Scientist: Which surface does this minibinder cover on its target, a substrate-binding periplasmic protein from Betaproteobacteria?

The target sequence is: MVVDTSAVMPEARIEGRRVLDGLHADLGAALARRLGRPVQMLALPRKRIAQALQSGEADLVCDYQSAWLPGPFAWSRAFIPDQTVLVTAAATPAPAGLAAVAGQPVGTVLGYAYPEVAAALGSGLVRDDAPDAVANLRKLELGRVPHVVTGRRLLDYQRRVGSFKLALHPPLVVAEVLGQCGLSPRSGVTLKALNAAIQGMVAEGELGRILGKYR

The starting binder is: SMTPGEKAARMDRLEAQAQDLMRQMAEVQRQMADGGISKGEKQRLAKEFVRLLRAHYRVFLKTLRLMM

Here is the predicted structure of the unmutated complex.
């Protein structure tokens, strides 16, 4: 299973090219066990993931959406729920809705499209990109931006472990997010087998236990 | 109460719906990537893409309930 090297906890803890811990490591291990295959985690820059899947260097990528990765990939059923949220420092006036931040700097992660934000704000979206989601939250904490767009699971985790301590207004839900796995056309794993493994993880409570570790 | 056969048929229909929505989203993305379209057309396509995302989320919720 391939993971983006820009991933941070709770999604992954990456050192060099090794995936050491996190949600993606647990998903990879669970899927590999249910498929009857050895687990191998591969960390690559986001730009190289499509090529690694096309070539068969990696069998699958998870916690992705089909819309993020064009190519000849088969996509599993969605099974990993998350939310995209807009968060605002308590010291900044709370926006009444997403449209209210048009023209203001919004902390974002480099290379991520944010289609719901883009659709709502159009040319009014003023991106202030960070290299990863932790750096993005850090910009908010340092007062470099008044707002950030981030994943709800990541925000809640970083607050729980004490890595992010800024007082916030209640997060504004921008979108519901669907996590899927994308399957290499060269993999010996079939889409039917992948979907059966996912269904087993859900029905047997394994997915709930994995997600619960990172809340 | 739903029989195992009815549950399987419902899961198949939901899977077909999800695959169709993903095909539509890919097509909208291809059109949005065309360098010759206007800003107004890009905005229309962006809103259509969000509608498709929300439709896919509703299919996901139905599928999840059947898996549990």
């Amino acid at each position: 299973m391939v993971v983006d090297t820009s991933a941070v906890m709770p999604e992954a803890r990456i050192e060099g090219r090794r995936v050491l811990d996190g949600l993606h490591a647990d998903l990879g291990a669970a899927l590999a066990r249910r498929l009857g295959r050895p687990v191998q985690m591969l960390a690559l820059p986001r730009k190289r993931i499509a090529q690694a899947l096309q070539s068969g260097e990696a069998d699958l990528v998870c916690d992705y959406q089909s819309a993020w990765l064009p190519g000849p990939f088969a996509w599993s059923r969605a099974f990993i729920p998350d939310q995209t949220v807009l968060v605002t420092a308590a010291a900044t006036p709370a926006p009444a809705g997403l449209a209210a931040v048009a023209g203001q700097p919004v902390g974002t992660v480099l290379g991520y499209a944010y289609p719901e934000v883009a659709a709502a704000l159009g040319s009014g979206l003023v991106r202030d990109d960070a290299p990863d989601a932790v750096a993005n939250l850090r910009k908010l904490e340092l007062g470099r931006v008044p707002h950030v767009v981030t994943g709800r699971r990541l925000l809640d985790y970083q607050r729980r472990v004490g890595s992010f301590k800024l007082a916030l207004h209640p997060p504004l839900v921008v979108a519901e997010v669907l996590g899927q796995c994308g399957l290499s056309p060269r993999s010996g794993v079939t889409l039917k087998a992948l979907n059966a493994a996912i269904q087993g993880m859900v029905a047997e409570g394994e997915l709930g236990r994995i997600l619960g570790k990172y809340r | 109460s739903m029989t195992p056969g009815e549950k399987a048929a419902r899961m198949d229909r939901l899977e077909a719906q999800a695959q169709d929505l993903m095909r539509q989203m890919a097509e909208v993305q291809r059109q949005m990537a065309d360098g010759g379209i206007s800003k107004g057309e890009k905005q229309r396509l962006a809103k259509e893409f969000v509608r498709l995302l929300r439709a896919h989320y509703r299919v996901f919720l139905k599928t999840l309930r059947l898996m549990m």

Colleague: Its two helices lie across a patch of target helices, strands and loops, where nonpolar side chains such as P115, L178 and V202 sit among the charged R77, E116 and E176. Every structure and every effect on binding that we discuss is predicted by computation rather than measured.

Scientist: Let's compare each mutant with the parent sequence, meaning the best design so far. What does Q19I do?

Colleague: Q19, in the binder's first helix, only grazes target W75 and L191. The substitution is predicted to destabilize the complex severely, and the mutant cannot be placed reliably on the target. Such light contacts hardly explain so large an effect, though a β-branched side chain may suit the helix less well.

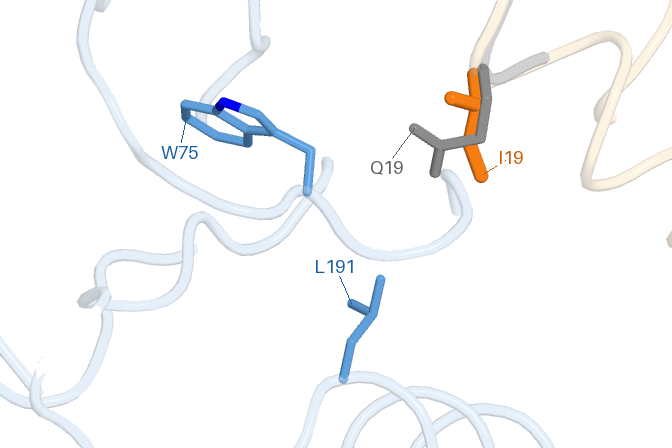
Q19I is overlaid on the parent's pose near target W75 and L191, with the old side chain in gray, the new one in orange and target residues in blue. Throughout, dashed lines are the polar contacts of just the one model drawn; the discussion ignores those that don't recur across predictions.

Scientist: What about E15D?

Colleague: E15, also in the first helix, forms a salt bridge with target R77. Shortening it is predicted to improve binding, so this mutant becomes the parent sequence. Aspartate keeps the salt bridge and also rests against R77. With one methylene fewer, it may hold the charge pair in place at less cost in flexibility.

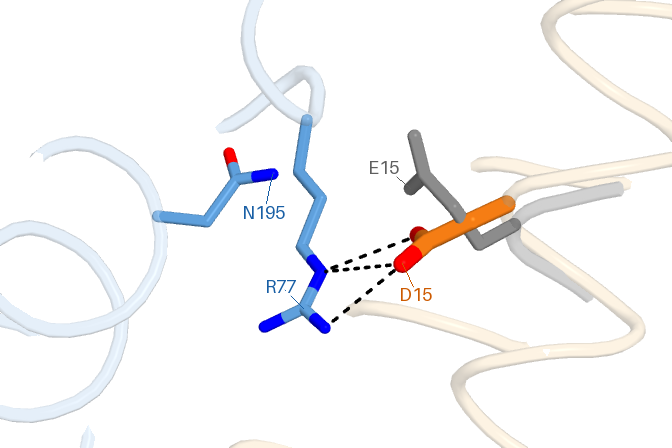
E15D is shown with target R77 and N195.

Scientist: How does M67F fare?

Colleague: M67, at the end of the binder's second helix, lies against target Q199 and V202. Phenylalanine is disfavored by the calculation. The ring keeps Q199 but loses V202. Binder F60 gains target P81, but binder D15 and T63 lose their packing against R77, and binder M22 loses target S66. A rigid ring probably fits this spot less well than flexible methionine and shifts the rest of the interface.

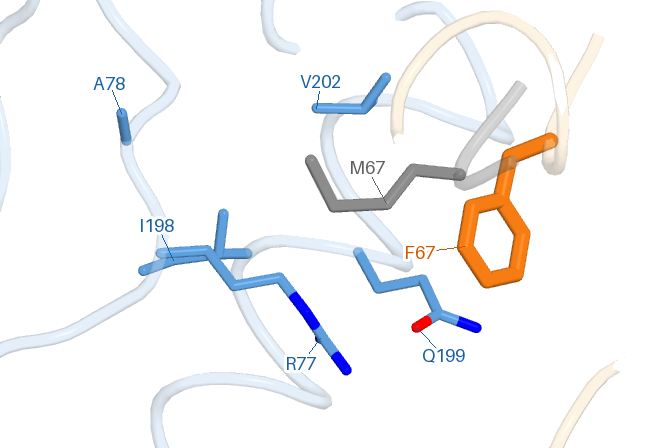
M67F is shown among target R77, A78, I198, Q199 and V202.

Scientist: And F49N/L53Q?

Colleague: Both sit in the second helix, where F49 covers target A67 and P115, and L53 also meets P115. The pair is predicted to impair binding. N49 only brushes P115, while Q53 lies against target E116 and hydrogen-bonds to it, and binder H56 picks up target L178. These gains apparently fail to repay the lost nonpolar cover on P115, though neither substitution can be blamed alone.

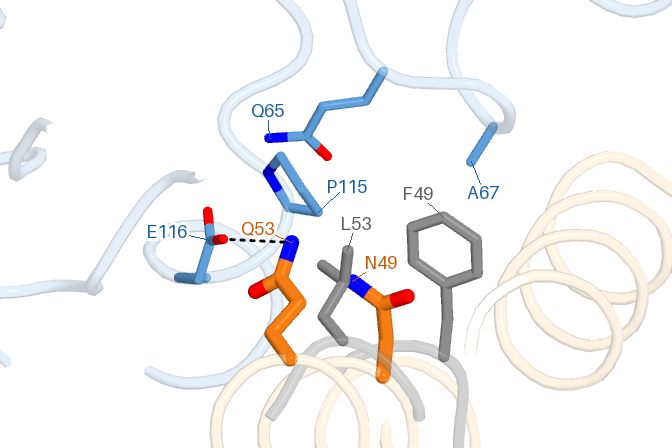
F49N/L53Q is shown with target Q65, A67, P115 and E116.

Scientist: What happens with Y57R?

Colleague: Y57, in the second helix, rests on E176 and L178 of a target strand. Arginine is predicted to be harmful. Its contacts look attractive: a salt bridge to target E116, hydrogen bonds to target Q65 and the E176 backbone, and continued packing against E176. But it no longer covers L178, and the cost of stripping water from its charge may outweigh the new polar bonds.

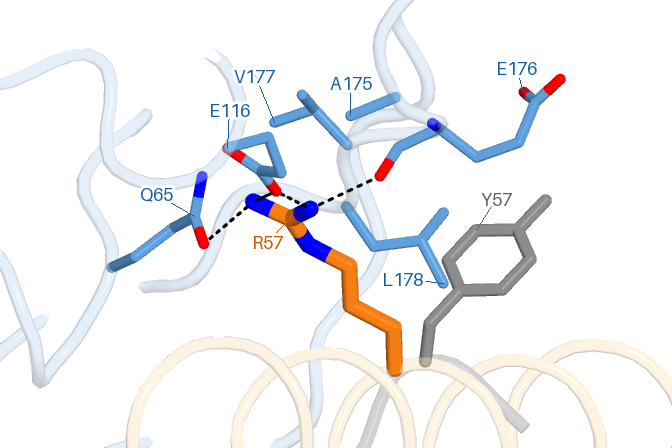
Y57R is shown with target Q65, E116, E176 and L178.

Scientist: What does M11Y do?

Colleague: In the parent sequence, M11 of the first helix leans on target R77. Tyrosine is strongly disfavored by the calculation. It hydrogen-bonds to R77 and the backbone of target A78, and lies against both as well as target I198 and V202, but the binder adopts a different pose. The bulky ring probably cannot fit the original arrangement, so its contacts come at the expense of the overall fit.

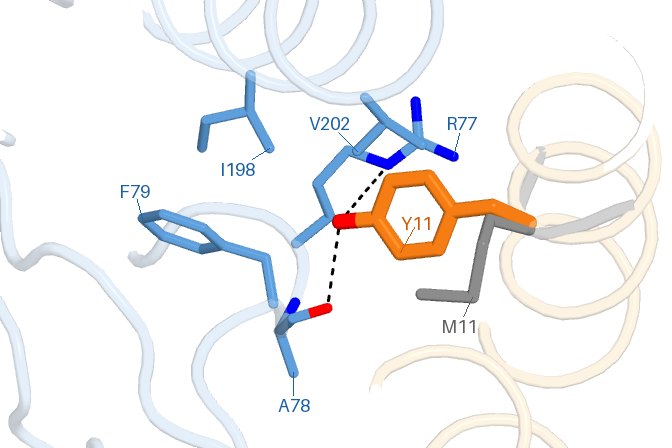
M11Y is shown near target R77, A78, F79, I198 and V202, with the old binder overlaid on the new pose.

Scientist: How about Y57A?

Colleague: This removes the ring that covers target E176 and L178. It is predicted to be harmless but no real help, so the parent sequence keeps tyrosine. Alanine scarcely reaches either residue. Binder D15 loses its packing against R77, and binder Q43 its hydrogen bond to target A119, while binder L61 now meets L178, perhaps compensating. The ring seems dispensable, which suggests that arginine's problem lies in what it adds.

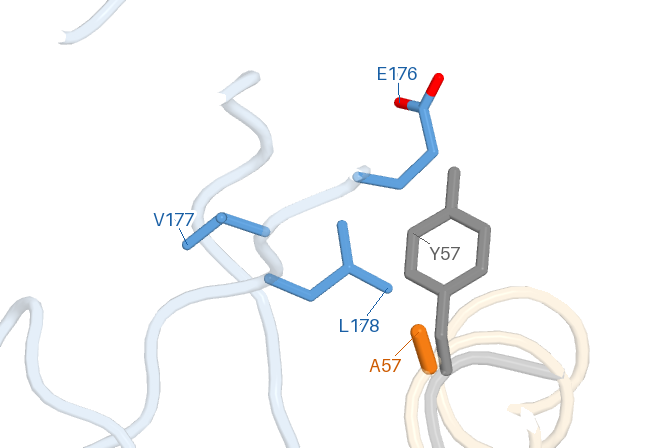
Y57A is shown beside target E176, V177 and L178.

Scientist: And M67K?

Colleague: Here the methionine against target Q199 and V202 becomes a charged residue of similar length. That is predicted to destabilize the complex greatly, and no dependable pose emerges. Flexibility alone seems insufficient, since the surface around V202 probably needs a nonpolar partner.

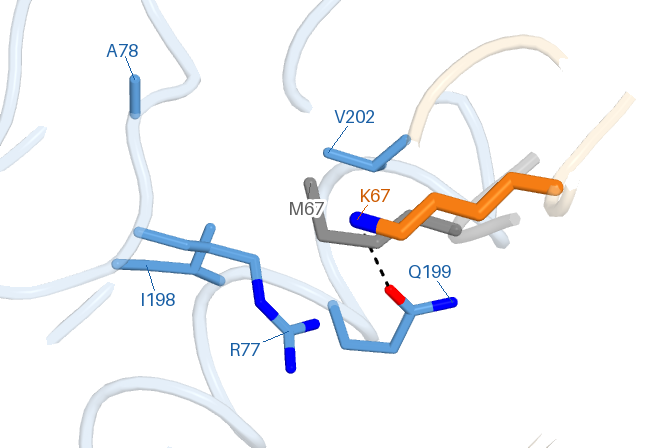
M67K is shown with target R77, A78, I198, Q199 and V202.

Scientist: What comes of K47Y/Y57K?

Colleague: K47, in the second helix, just skims target A119, and Y57 lies on target E176 and L178. Together the substitutions are predicted to impair binding severely. Y47 settles against A119, while K57 keeps E176 but loses L178. This echoes Y57R and may again reflect a poorly placed positive charge, but the share due to K47Y is unknown.

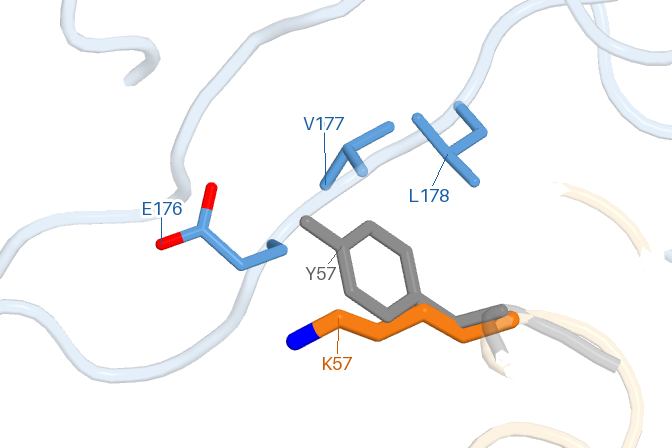
Y57K is shown beside target E176, V177 and L178.

Scientist: What does Q19I do now that the parent sequence carries D15?

Colleague: Q19 still makes only glancing contact with target W75 and L191. Isoleucine is predicted to be harmful here too, though less drastically. It finds no lasting partner on the target, although binder F60 gains target P81. Both backgrounds suggest that this position suits polar, helix-friendly glutamine better.

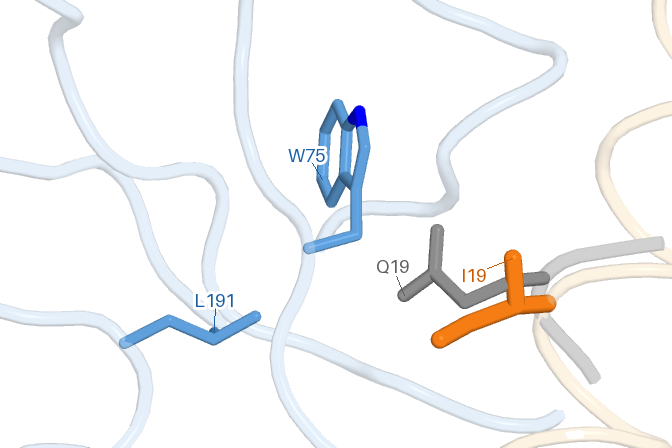
Q19I is shown near target W75 and L191.

Scientist: What about H56F/M67R?

Colleague: H56, in the second helix, lightly touches target L178 and Q180, while M67 sits against Q199 and V202. This mutant is heavily disfavored by the calculation, and its placement is too uncertain to read contacts from. A charge at position 67 is a plausible cause, given M67K, but H56F may contribute.

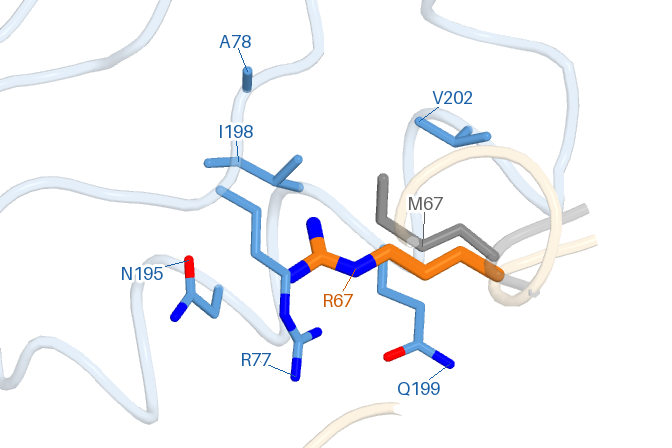
M67R is overlaid on the parent's pose near target R77, I198, Q199 and V202.

Scientist: And A46L/L53K?

Colleague: In the second helix, A46 touches target A119 and L53 touches target P115. The pair is predicted to stabilize the complex, and both join E15D in the parent sequence. L46 spreads over target P115, A118 and A119, while K53 lies along target E116 and forms a salt bridge with it. Leucine plausibly takes over covering P115 as lysine pairs with the acid, although their contributions are not separated.

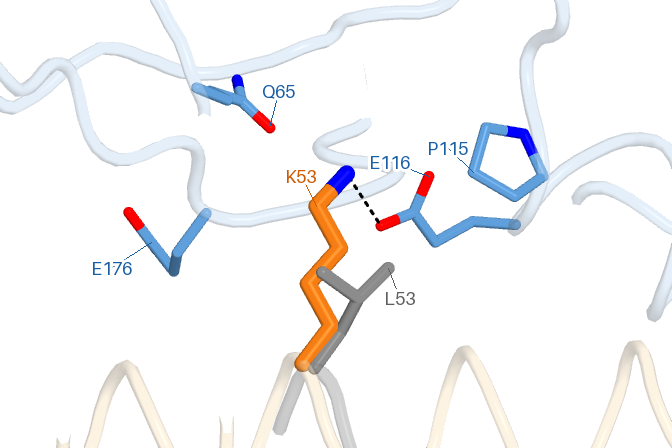
L53K is shown with target Q65, P115, E116 and E176.

Scientist: How does V50A fare?

Colleague: V50 sits between those two positions on the same helical face, against target P115 and E116. Trimming it is predicted to impair binding. Alanine keeps no consistent contact, and binder Q29 loses both its packing and its hydrogen bond to the backbone of target A67. Valine's bulk probably helps seat both helices at this end.

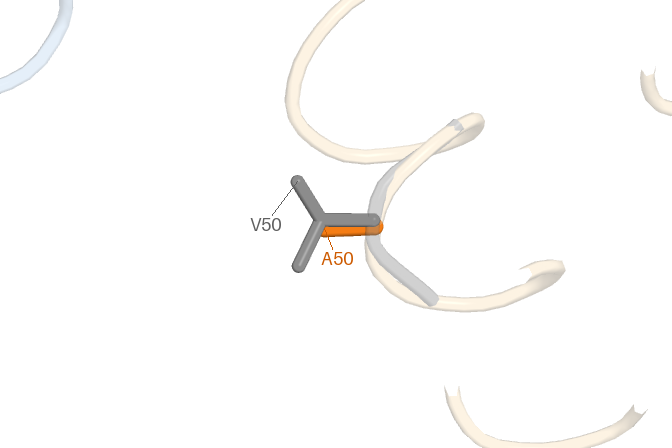
V50A is shown with the old binder overlaid on the new pose and no target residue near enough to draw.

Scientist: What does F60S do?

Colleague: F60, in the second helix, lies against target A78, F79 and L178. Serine is predicted to be helpful, and it is carried into the parent sequence. S60 itself only grazes A78 and L178. However, binder L64 now reaches F79 and L178, and binder M67 reaches target R77, while M11 loosens its contact there. Removing the ring may let the end of the helix settle closer, so a residue with many contacts can still be in the way.

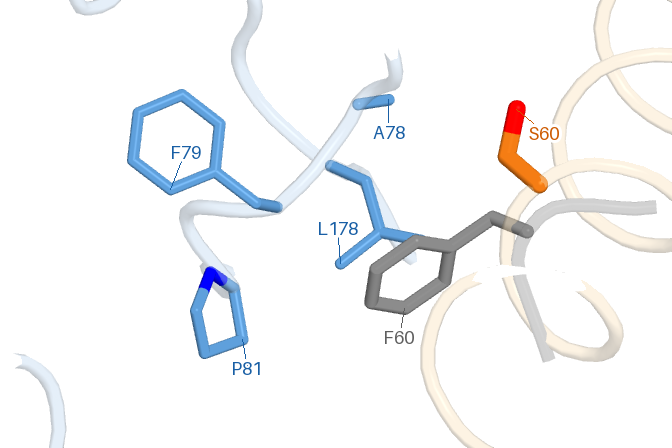
F60S is shown with target A78, F79, P81 and L178.

Scientist: And M11K?

Colleague: M11 now only brushes target R77 and Q199. Lysine is predicted to leave binding about the same, so methionine stays. K11 lies against R77 and hydrogen-bonds to Q199, and binder M67 gains a backbone hydrogen bond with Q199. Repulsion between the positive charges of K11 and R77 may cancel those gains.

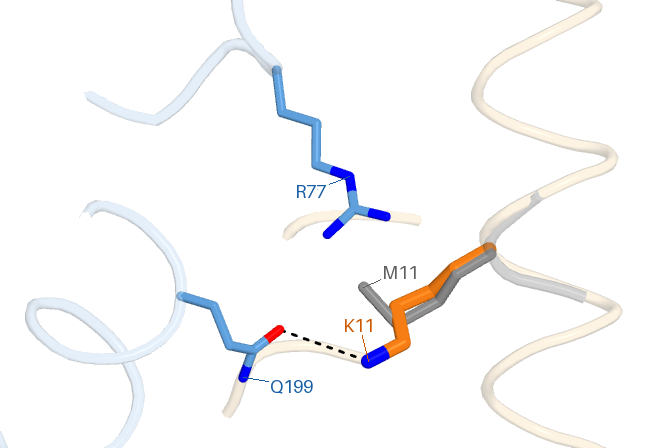
M11K is shown with target R77 and Q199.

Scientist: What about K47Q?

Colleague: K47 makes only marginal contact with target A119. The substitution is predicted to be harmless, with no benefit, and is not kept. Glutamine touches A119 just as lightly, which suggests that the charge here matters little.

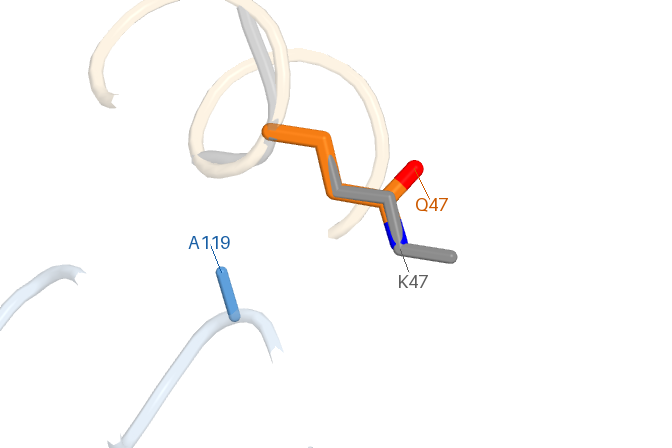
K47Q is shown beside target A119.

Scientist: How does M68R fare?

Colleague: M68, at the binder's tail, skims target V202. Arginine is neither favored nor disfavored by the calculation, and the parent sequence is unchanged. It only grazes target V202 and A203, so its charge can probably stay in water, unlike a charge at position 67.

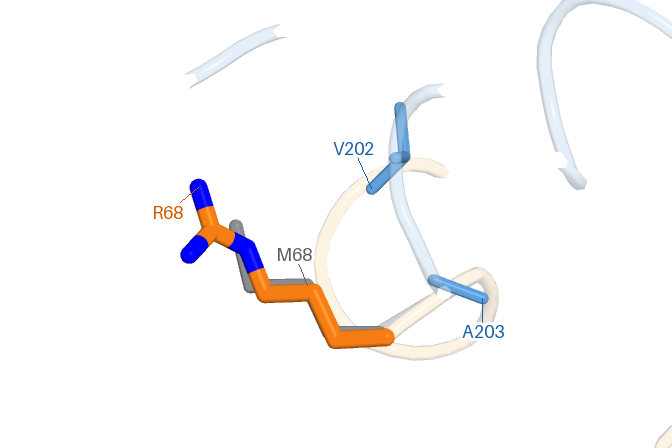
M68R is shown with target V202 and A203.

Scientist: Which design is best overall?

Colleague: The one carrying E15D/A46L/L53K/F60S. It is strongly favored over the starting binder by the calculation, and its interface is predicted with confidence.

Its sequence is: SMTPGEKAARMDRLDAQAQDLMRQMAEVQRQMADGGISKGEKQRLLKEFVRLKRAHYRVSLKTLRLMM

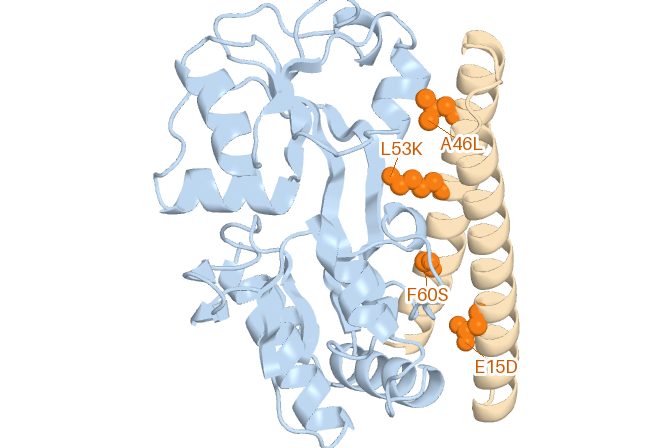
The whole final complex is shown with the target in pale blue, the binder in pale orange and the E15D/A46L/L53K/F60S side chains as orange spheres.

Scientist: So what does this target want from a binder?

Colleague: The predictions favor two nonpolar anchors, each with a salt bridge nearby. At one end, binder L46, F49 and V50 cover target P115 and its neighbors, while K53 pairs with target E116. At the other, binder L64 and a flexible, uncharged M67 cover target F79, L178, I198 and V202, while the short acid D15 pairs with target R77. Between them, small serine is favored over phenylalanine at position 60. Binder M22 adds packing against target S66 and W75, and binder Q19, Q29 and Q43 hydrogen-bond to the target backbone at W75, A67 and A119.

The predictions argue against isoleucine at binder position 19, tyrosine at 11, alanine at 50, neutral polar residues at 49 and 53 together, a positive charge at 57, and a ring or positive charge at 67. They tolerate alanine at 57, lysine at 11, glutamine at 47 and arginine at 68. Throughout, a new hydrogen bond or salt bridge appears to help only when the surrounding nonpolar fit survives.